# Redesigning a minibinder against MID1sc10

The surface this binder covers on MID1sc10, a synthetic protein, is built mostly from helices. Aromatic and other nonpolar side chains run through it, interspersed with polar and charged ones. The 79-residue binder lays its first helix along this surface, with smaller contributions from its second and third.

Target sequence: GSGSPLAQQIKNTLTFIGQANAAGRMDEVRTLQQNLHPLWAEYFQQTEGSGGSPLAQQIQYGHVLIHQARAAGRMDEVRRLSENTLQLMKEYFQQSD

Starting binder: MSEKKEMLLLGFLSVLKIRVEASGVDADDAARIMVESVKDLGLSPEEKRIAARFIRRFLKNRYGVSDEDADKVEKAILA

Here is the predicted structure of the unmutated complex.
């Protein structure tokens, strides 16, 4: 099996977010999105192991910061942090095969 | 497509969604931003299909875009 349990958990969470969103359960959407950040951070950690690249570490840290900003309700910070994290993720995506 | 590449794409799309939601933009701007962002990645045909499905679902669920508008967005991503 090529699907790791964590990858499957992330995919399942994305599905639940879609279902909650379609049902208008916005508190559930918010909670599930918030829970997703640490799962993404863990996924990067597991796939990079102890020798993770600086770029992967920056992306992992980006998820932590977004998680904290969202929990604090600082939506301008959420926007800025997600813009920065997206740029890092674009770079990482393009160098990965 | 490897699991790693798939998960990187899903991660990118997830953060892109958050960025768009946090920006307070309308449906037209959200669609434009998301299409531009994913096309800038240089996606393979399979990756385009994943991105198109994700973005279509998001725009319909979050902004209530019509099936016609969602089709236009999907077509732009797949092109």
């Amino acid at each position: 099996g090529s699907g790791s349990p964590l990858a499957q958990q992330i995919k399942n969470t994305l599905t639940f977010i879609g279902q909650a969103n379609a049902a208008g359960r916005m508190d559930e959407v918010r909670t599930l999105q918030q829970n997703l950040h640490p799962l993404w951070a863990e996924y990067f950690q597991q796939t990079e192991g102890s020798g993770g690249s600086p770029l992967a570490q920056q992306i992992q840290y980006g998820h932590v910061l977004i998680h904290q900003a969202r929990a604090a309700g600082r939506m301008d910070e959420v926007r800025r942090l997600s813009e920065n994290t997206l740029q890092l993720m674009k770079e990482y995506f393009q160098q990965s095969d | 497509m490897s699991e790693k590449k798939e998960m990187l794409l899903l991660g990118f799309l997830s953060v892109l969604k958050i960025r768009v939601e946090a920006s307070g933009v309308d449906a037209d701007d959200a669609a434009r931003i998301m299409v531009e962002s994913v096309k800038d990645l240089g996606l393979s045909p399979e990756e385009k299909r994943i991105a198109a499905r994700f973005i279509r679902r998001f725009l319909k669920n979050r902004y209530g875009v019509s099936d016609e508008d969602a089709d236009k967005v999907e077509k732009a991503i797949l092109a």

Every structure and binding change here is a computational prediction, not an observation. Each variant is built on the working design, the best so far, and compared with it. Changed residues always belong to the binder, and the partners they touch belong to the target.

1. Phe12 to Ile, Ser14 to Leu and Leu16 to Tyr all fall in the first helix. Phe12 rests on Leu86, Met89 and Lys90, Ser14 grazes the target's Leu14 and Trp40, and Leu16 meets Leu86. In the modelled complex, this variant binds far less favorably than the working design. No reliable pose emerges, so the cause stays open.

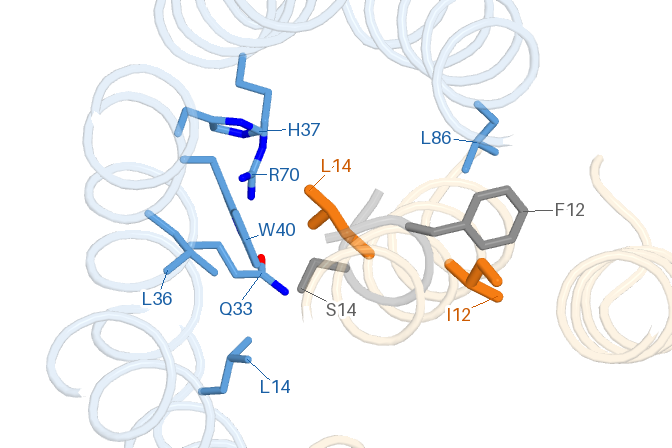
Phe12 to Ile and Ser14 to Leu, overlaid on the earlier pose near target Trp40 and Leu86, with old side chains gray, new ones orange and target residues blue. The close-ups each come from a single predicted structure, whose polar contacts are dashed; the text counts only contacts that most of the models share.

2. Phe12 to Tyr and Leu16 to Ile alter two neighbors of Leu86, while Leu41 to Tyr alters a second-helix contact with Lys90 and Phe93. The binder is predicted to bind much more loosely. All three keep their partners, but binder Asp40 loses its salt bridge to Lys90, and binder Lys4 and Lys5 also lose contacts. The larger rings may shift the fit.

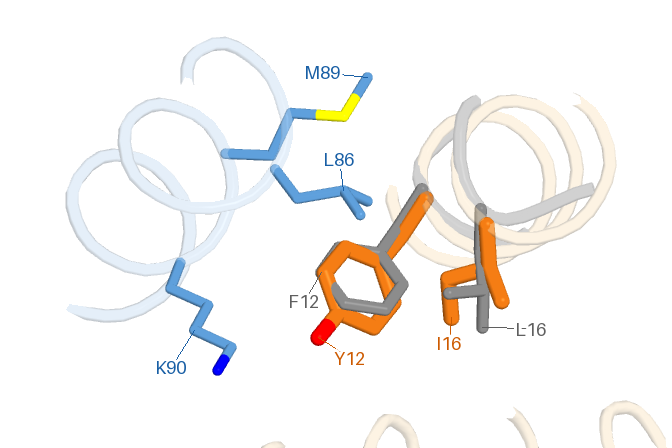
Phe12 to Tyr and Leu16 to Ile, with target Leu86, Met89 and Lys90.

3. Next come Lys5 to Tyr, Leu9 to Gln and Val15 to Phe. Lys5 lies against Phe93 and Ser96, Leu9 brushes Phe93, and Val15 sits on Ser82, Leu86 and Met89. The calculation places this variant far below the working design. Its pose is uncertain, though a ring could plausibly overfill valine's space.

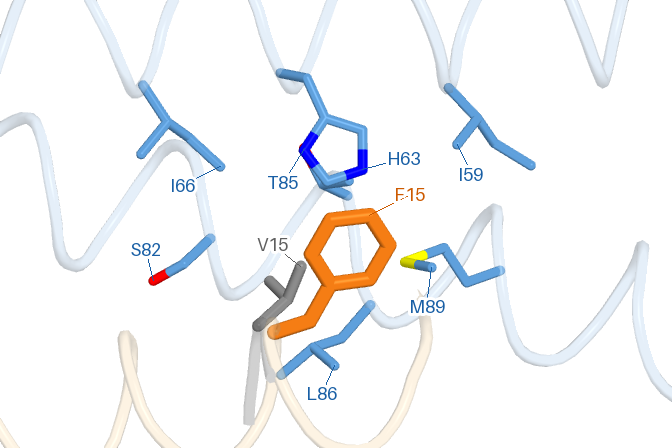
Val15 to Phe, overlaid on the earlier pose near target Ser82, Leu86 and Met89.

4. This variant combines Glu6 to Tyr, Leu8 to Thr and Gly11 to Ile. Glu6 forms a salt bridge with Lys11, Leu8 contacts Phe44, Tyr92 and Phe93, and Gly11 lies just off Trp40 and Met89. Predicted binding is reduced. Tyrosine touches Lys11 without pairing charges, and threonine gives up Phe44. Isoleucine reaches Trp40 and Met89, but binder Met7 and Leu10 both lose Trp40, suggesting that the added bulk pushes the helix away.

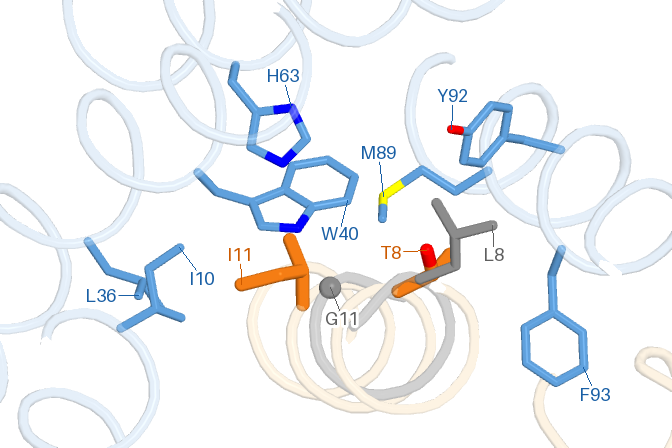
Leu8 to Thr and Gly11 to Ile, with target Trp40, Met89, Tyr92 and Phe93.

5. Glu3 to His, Leu8 to Phe and Ala22 to Gln span the first helix. Glu3 hydrogen-bonds to the backbone of Gly3 and Ser4, Leu8 sits among aromatic rings, and Ala22 rests on Val78 and Arg79. Afterward, the binder is expected to hold on more loosely. Histidine drops the hydrogen bonds, while phenylalanine adds Trp40 and Met89 and glutamine adds Met75. Touching more of the target need not mean fitting it better.

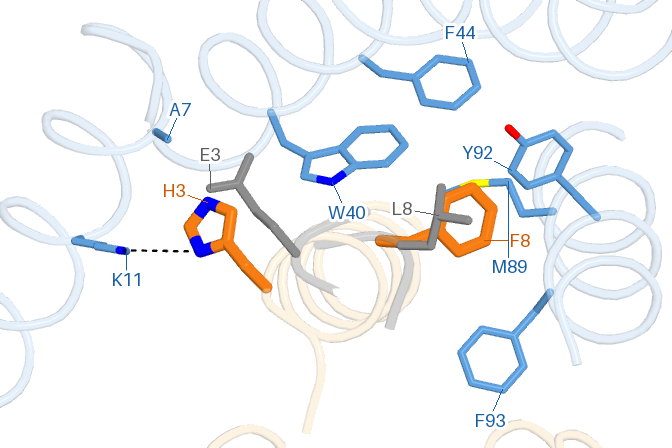
Leu8 to Phe and Glu3 to His, with target Ala7, Trp40, Phe44 and Met89.

6. Lys5 to Gly removes a side chain from Phe93 and Ser96. With it come Ile18 to Met, which loosely faces His37, Arg70 and Val78, and Glu47 to Arg, which skims Phe93 from the third helix. Modelled binding is less favorable. Methionine and arginine both settle against those partners, but glycine hardly reaches Phe93. That loss, along with glycine's tendency to destabilize helices, may outweigh the gains.

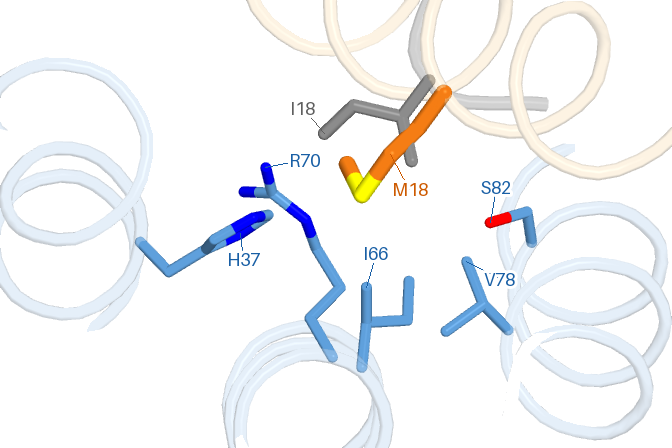
Ile18 to Met, with target His37, Arg70 and Val78.

7. The changes are Leu9 to Gly, Phe12 to Trp and Ser23 to Arg. Leu9 and Ser23 lightly touch Phe93 and Arg79 respectively, and Phe12 covers Leu86, Met89 and Lys90. The prediction is much looser binding, with no dependable pose. Possible causes include a glycine within the helix and a new positive charge near Arg79.

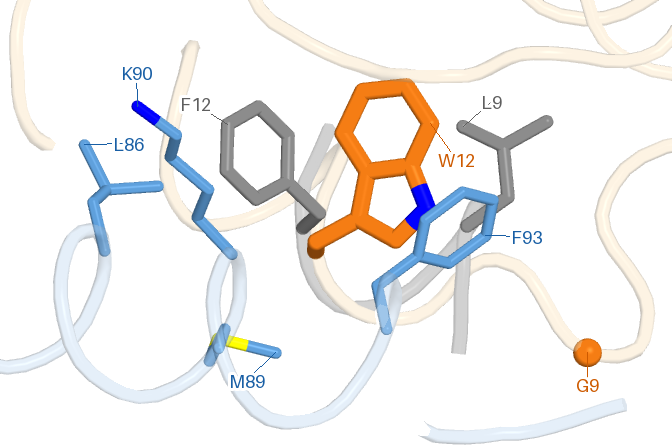
Phe12 to Trp and Leu9 to Gly, overlaid on the earlier pose near target Leu86, Met89 and Phe93.

8. Lys5 to Val, Leu41 to Gln and Glu47 to Leu replace residues that approach Phe93, one from each helix. The computed result falls far below the working design. None of the replacements keeps a steady contact with Phe93, although glutamine retains Leu41's other partner, Lys90. Uncovering this ring is probably costly, even though binder Phe12 now reaches it.

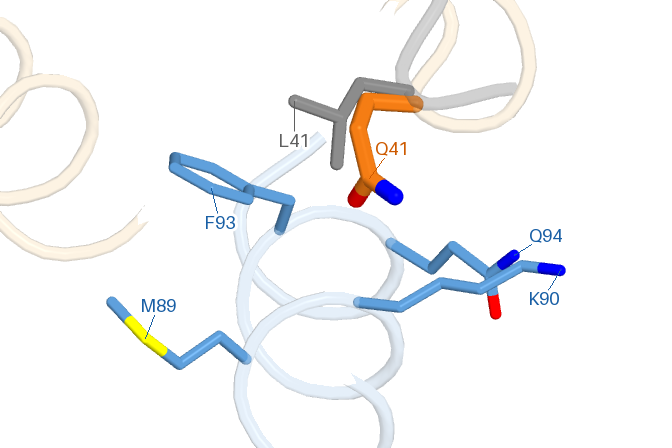
Leu41 to Gln, with target Lys90 and Phe93.

9. Here the changes are Met7 to Trp, Leu8 to Lys and Leu10 to Gln. Met7 nestles among Ala7, Ile10, Lys11, Trp40 and Tyr43, Leu8 meets Phe44, Tyr92 and Phe93, and Leu10 lies on Lys11, Leu14 and Trp40. Predicted binding drops sharply, and the model finds no convincing pose. Adding bulk, charge and polarity together likely disrupts this largely nonpolar patch.

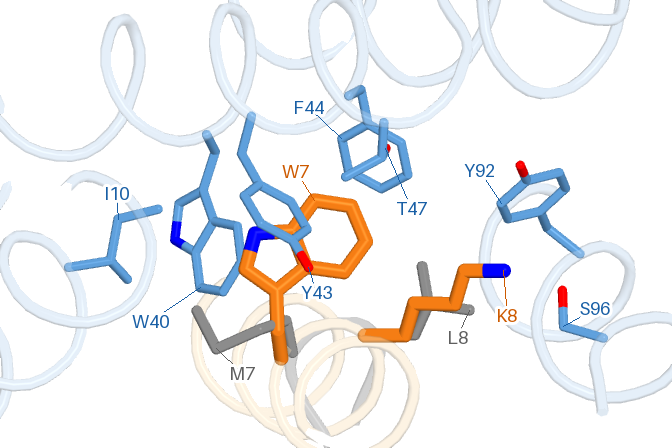
Met7 to Trp and Leu8 to Lys, overlaid on the earlier pose near target Trp40, Tyr43 and Phe44.

10. Glu3 to Ile replaces the side chain bonded to the target's N-terminal backbone. Leu9 to Met alters a light contact with Phe93, and Phe54 to Lys a third-helix residue with no steady partner. The modelled grip is about as tight as before. The bonds from position 3 vanish, methionine still brushes Phe93, and lysine grazes Leu14. Either those bonds matter little, or gains such as binder Lys5's new bond to the Phe93 backbone compensate.

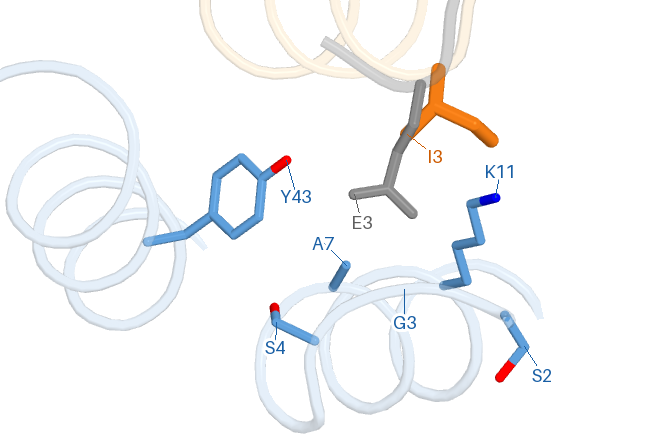
Glu3 to Ile, with target Gly3, Ser4, Ala7 and Lys11.

11. Leu9 to Asp, Val15 to Gln and Ile18 to Thr make three nonpolar positions polar. The old residues face Phe93, the Leu86 and Met89 patch, and the region around His37, respectively. In the model, binding is far less favorable and no pose is trustworthy. Polar groups are costly to bury without partners, but no single change can be blamed.

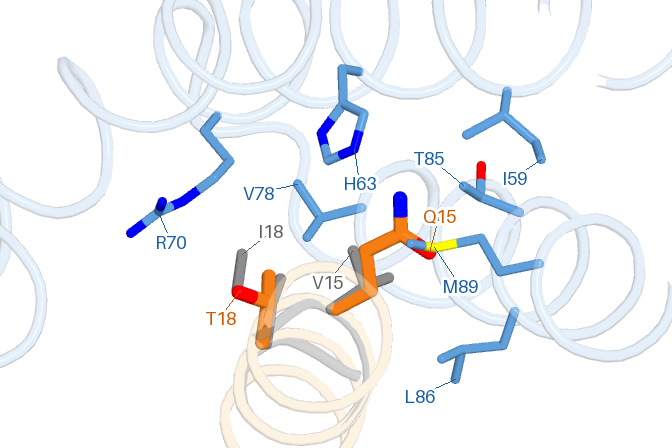
Val15 to Gln and Ile18 to Thr, overlaid on the earlier pose near target Arg70, Leu86 and Met89.

12. Glu3 to Ser shortens the residue bonded to Gly3 and Ser4, while Phe12 to Trp and Leu16 to Phe enlarge two that rest on Leu86. The variant is predicted to bind about as well as the working design. Serine touches Ser2, both rings keep Leu86, and tryptophan hydrogen-bonds to that residue's backbone. Tryptophan can apparently fit here, so it is unlikely to explain variant 7 alone.

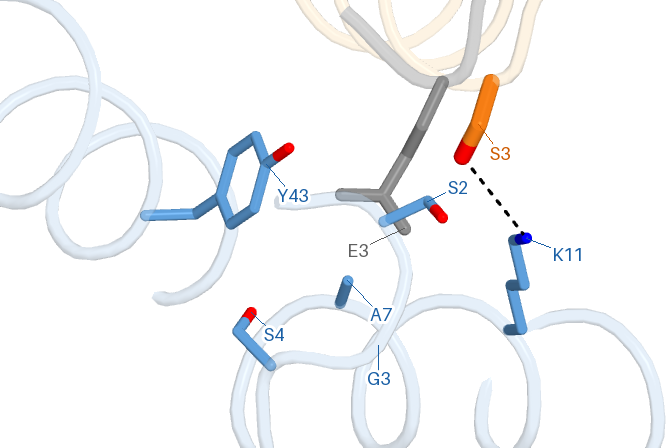
Glu3 to Ser, with target Ser2, Gly3 and Ser4.

13. Glu3 to Gln removes a charge beside the target's N-terminus, Leu9 to Tyr sits near Phe93, and Val15 to Leu lengthens the residue on Ser82, Leu86 and Met89. Computed binding ranks below the working design. Glutamine makes only glancing contacts, and leucine trades Met89 for Thr85. Tyrosine leans on Phe93 while binder Lys5 loses both Phe93 and Ser96, so one contact may displace another.

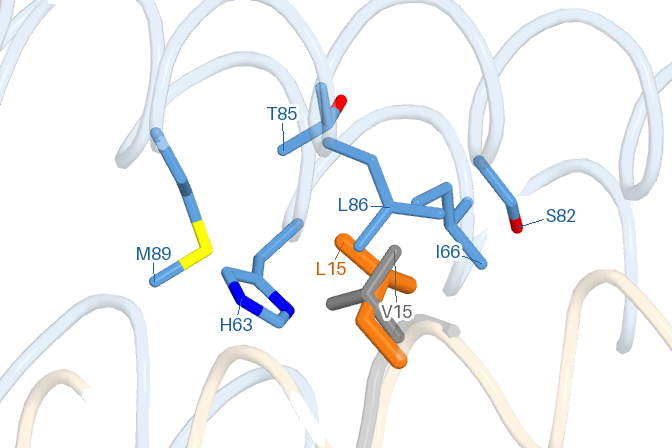
Val15 to Leu, with target Ser82, Thr85, Leu86 and Met89.

14. Lys5 to Phe, Leu10 to Trp and Ser23 to Glu alter contacts with, respectively, Phe93 and Ser96; Lys11, Leu14 and Trp40; and, faintly, Arg79. Expected binding is greatly reduced. Phenylalanine keeps lysine's partners and glutamate meets Arg79, but tryptophan retains only Leu14, perhaps being too large for leucine's niche. Binder Arg19 also loses its salt bridge to Glu83.

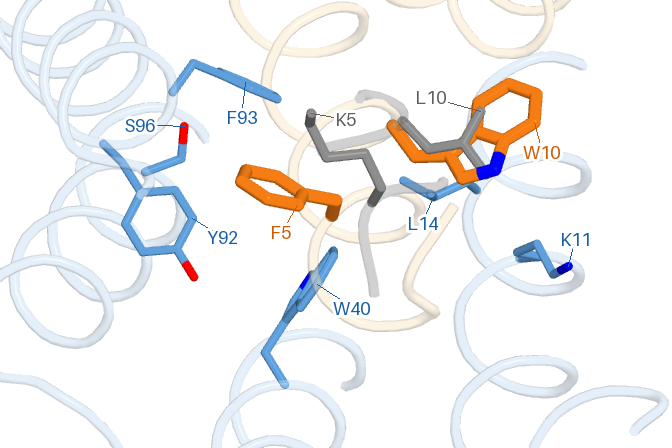
Lys5 to Phe and Leu10 to Trp, with target Leu14, Trp40, Phe93 and Ser96.

15. This variant carries Gly11 to Ile, Asp40 to Trp and Glu47 to Lys. Gly11 lies near the target's Trp40 and Met89, Asp40 pairs with Lys90, and Glu47 skims Phe93. The predicted hold is far looser, with no settled pose. Removing the salt bridge may hurt, and isoleucine may crowd the helix, as suspected in variant 4.

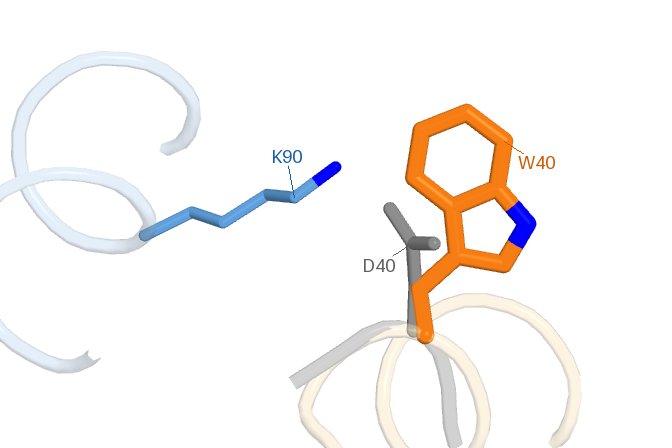
Asp40 to Trp, overlaid on the earlier pose beside target Lys90.

16. Leu10 to Met and Ile18 to His are joined by Arg62 to Ser. Leu10 touches Lys11, Leu14 and Trp40, Ile18 sits loosely near His37 and Arg70, and Arg62 has no steady partner. Modelled binding is less favorable. Histidine hydrogen-bonds to His37 and Arg70, methionine loses Lys11, and serine makes no lasting contact. These contacts do not clearly explain the decline.

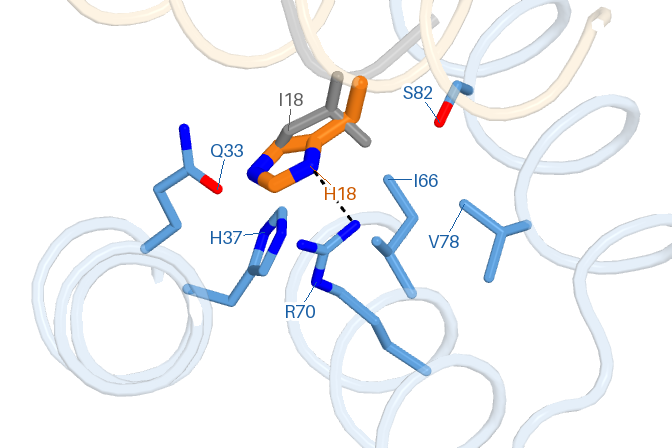
Ile18 to His, with target Gln33, His37 and Arg70.

17. Lys5 to Arg, Ser14 to Thr and Arg19 to Tyr come together. Lys5 lies on Phe93 and Ser96, Ser14 grazes the target's Leu14 and Trp40, and Arg19 contacts Ser82 and Leu86 and pairs with Glu83. The binder is predicted to bind more tightly, and all three changes enter the working design. Arginine hydrogen-bonds to Ser96 and the Phe93 backbone and reaches Asp97, plausibly thanks to its broad, donor-rich tip. Threonine adds a light touch on Leu36, and tyrosine gives up the salt bridge but lies across Arg79, Glu83 and Leu86. The credit cannot be divided among them.

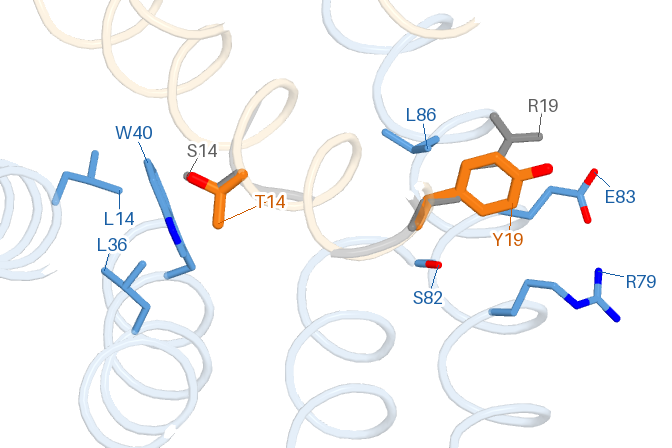
Arg19 to Tyr and Ser14 to Thr, with target Leu36, Trp40, Arg79, Glu83 and Leu86.

18. Leu8 to Ala, Ile18 to Thr and Arg49 to Lys are made on that new background. Leu8 contacts Phe44, Tyr92 and Phe93, Ile18 now rests on Arg70, and Arg49 has no steady partner. The calculation places this variant above the working design, so all three are kept. Alanine retains Tyr92 and Phe93, threonine hydrogen-bonds to His37 and touches Ser82, and lysine stays clear. Binder Thr14 gains a hydrogen bond to Trp40, though binder Lys4 loses a salt bridge to Glu48. Smaller side chains may let the helix seat better, but context matters: threonine at 18 also appeared in variant 11, and threonine at 8 in variant 4.

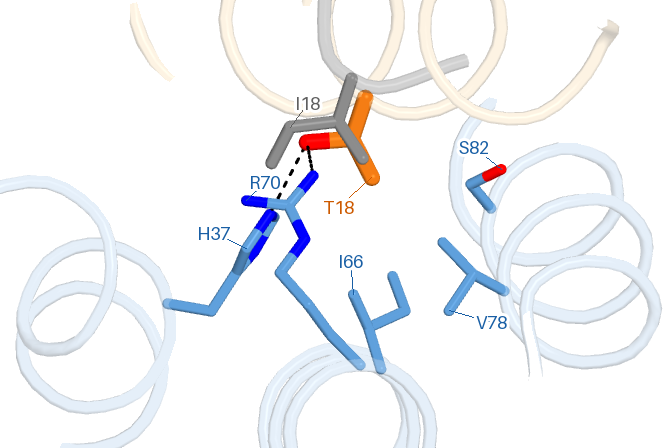
Ile18 to Thr, with target His37, Arg70 and Ser82.

Variant 18 is the best design overall, with a confidently modelled interface and far better predicted binding than the start. It carries Lys5 to Arg, Leu8 to Ala, Ser14 to Thr, Ile18 to Thr, Arg19 to Tyr and Arg49 to Lys.

Final binder: MSEKREMALLGFLTVLKTYVEASGVDADDAARIMVESVKDLGLSPEEKKIAARFIRRFLKNRYGVSDEDADKVEKAILA

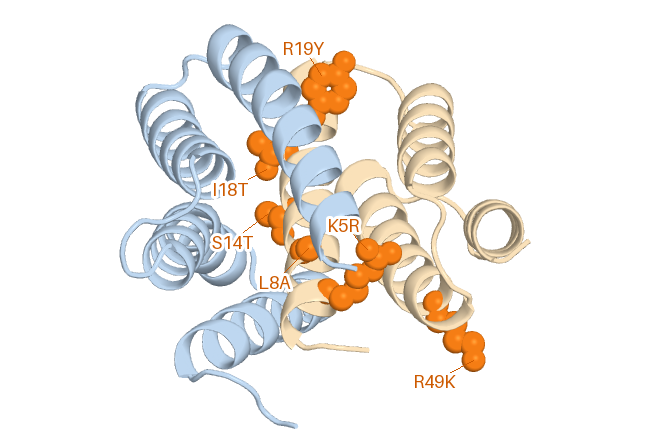
The final complex, with the target pale blue, the binder pale orange and side chains that differ from the start as orange spheres.

So what does this target want? The predictions favor a closely fitted first helix with a nonpolar core: binder Met7 and Leu10 against target Trp40, and binder Phe12, Val15 and Leu16 around target Leu86. They favor small residues at binder positions 8 and 11, and nonpolar cover for target Phe93 from binder Leu9 and Leu41. Binder position 3 appears more forgiving.

Around that core, they favor well-placed polar groups. Binder Arg5 bonds to target Ser96 and Asp97, binder Thr14 and Thr18 hydrogen-bond to target Trp40 and His37, and binder Tyr19 lies over target Arg79 and Glu83. Binder Glu6, Glu21 and Asp40 pair with target Lys11, Arg70 and Lys90, respectively.

Because changes always come in groups, the warnings are inferences. The predictions argue against extra bulk at binder positions 10, 11 and 15, glycine or nonpolar residues at 5, charges in the nonpolar core, and uncovering the target's Phe93.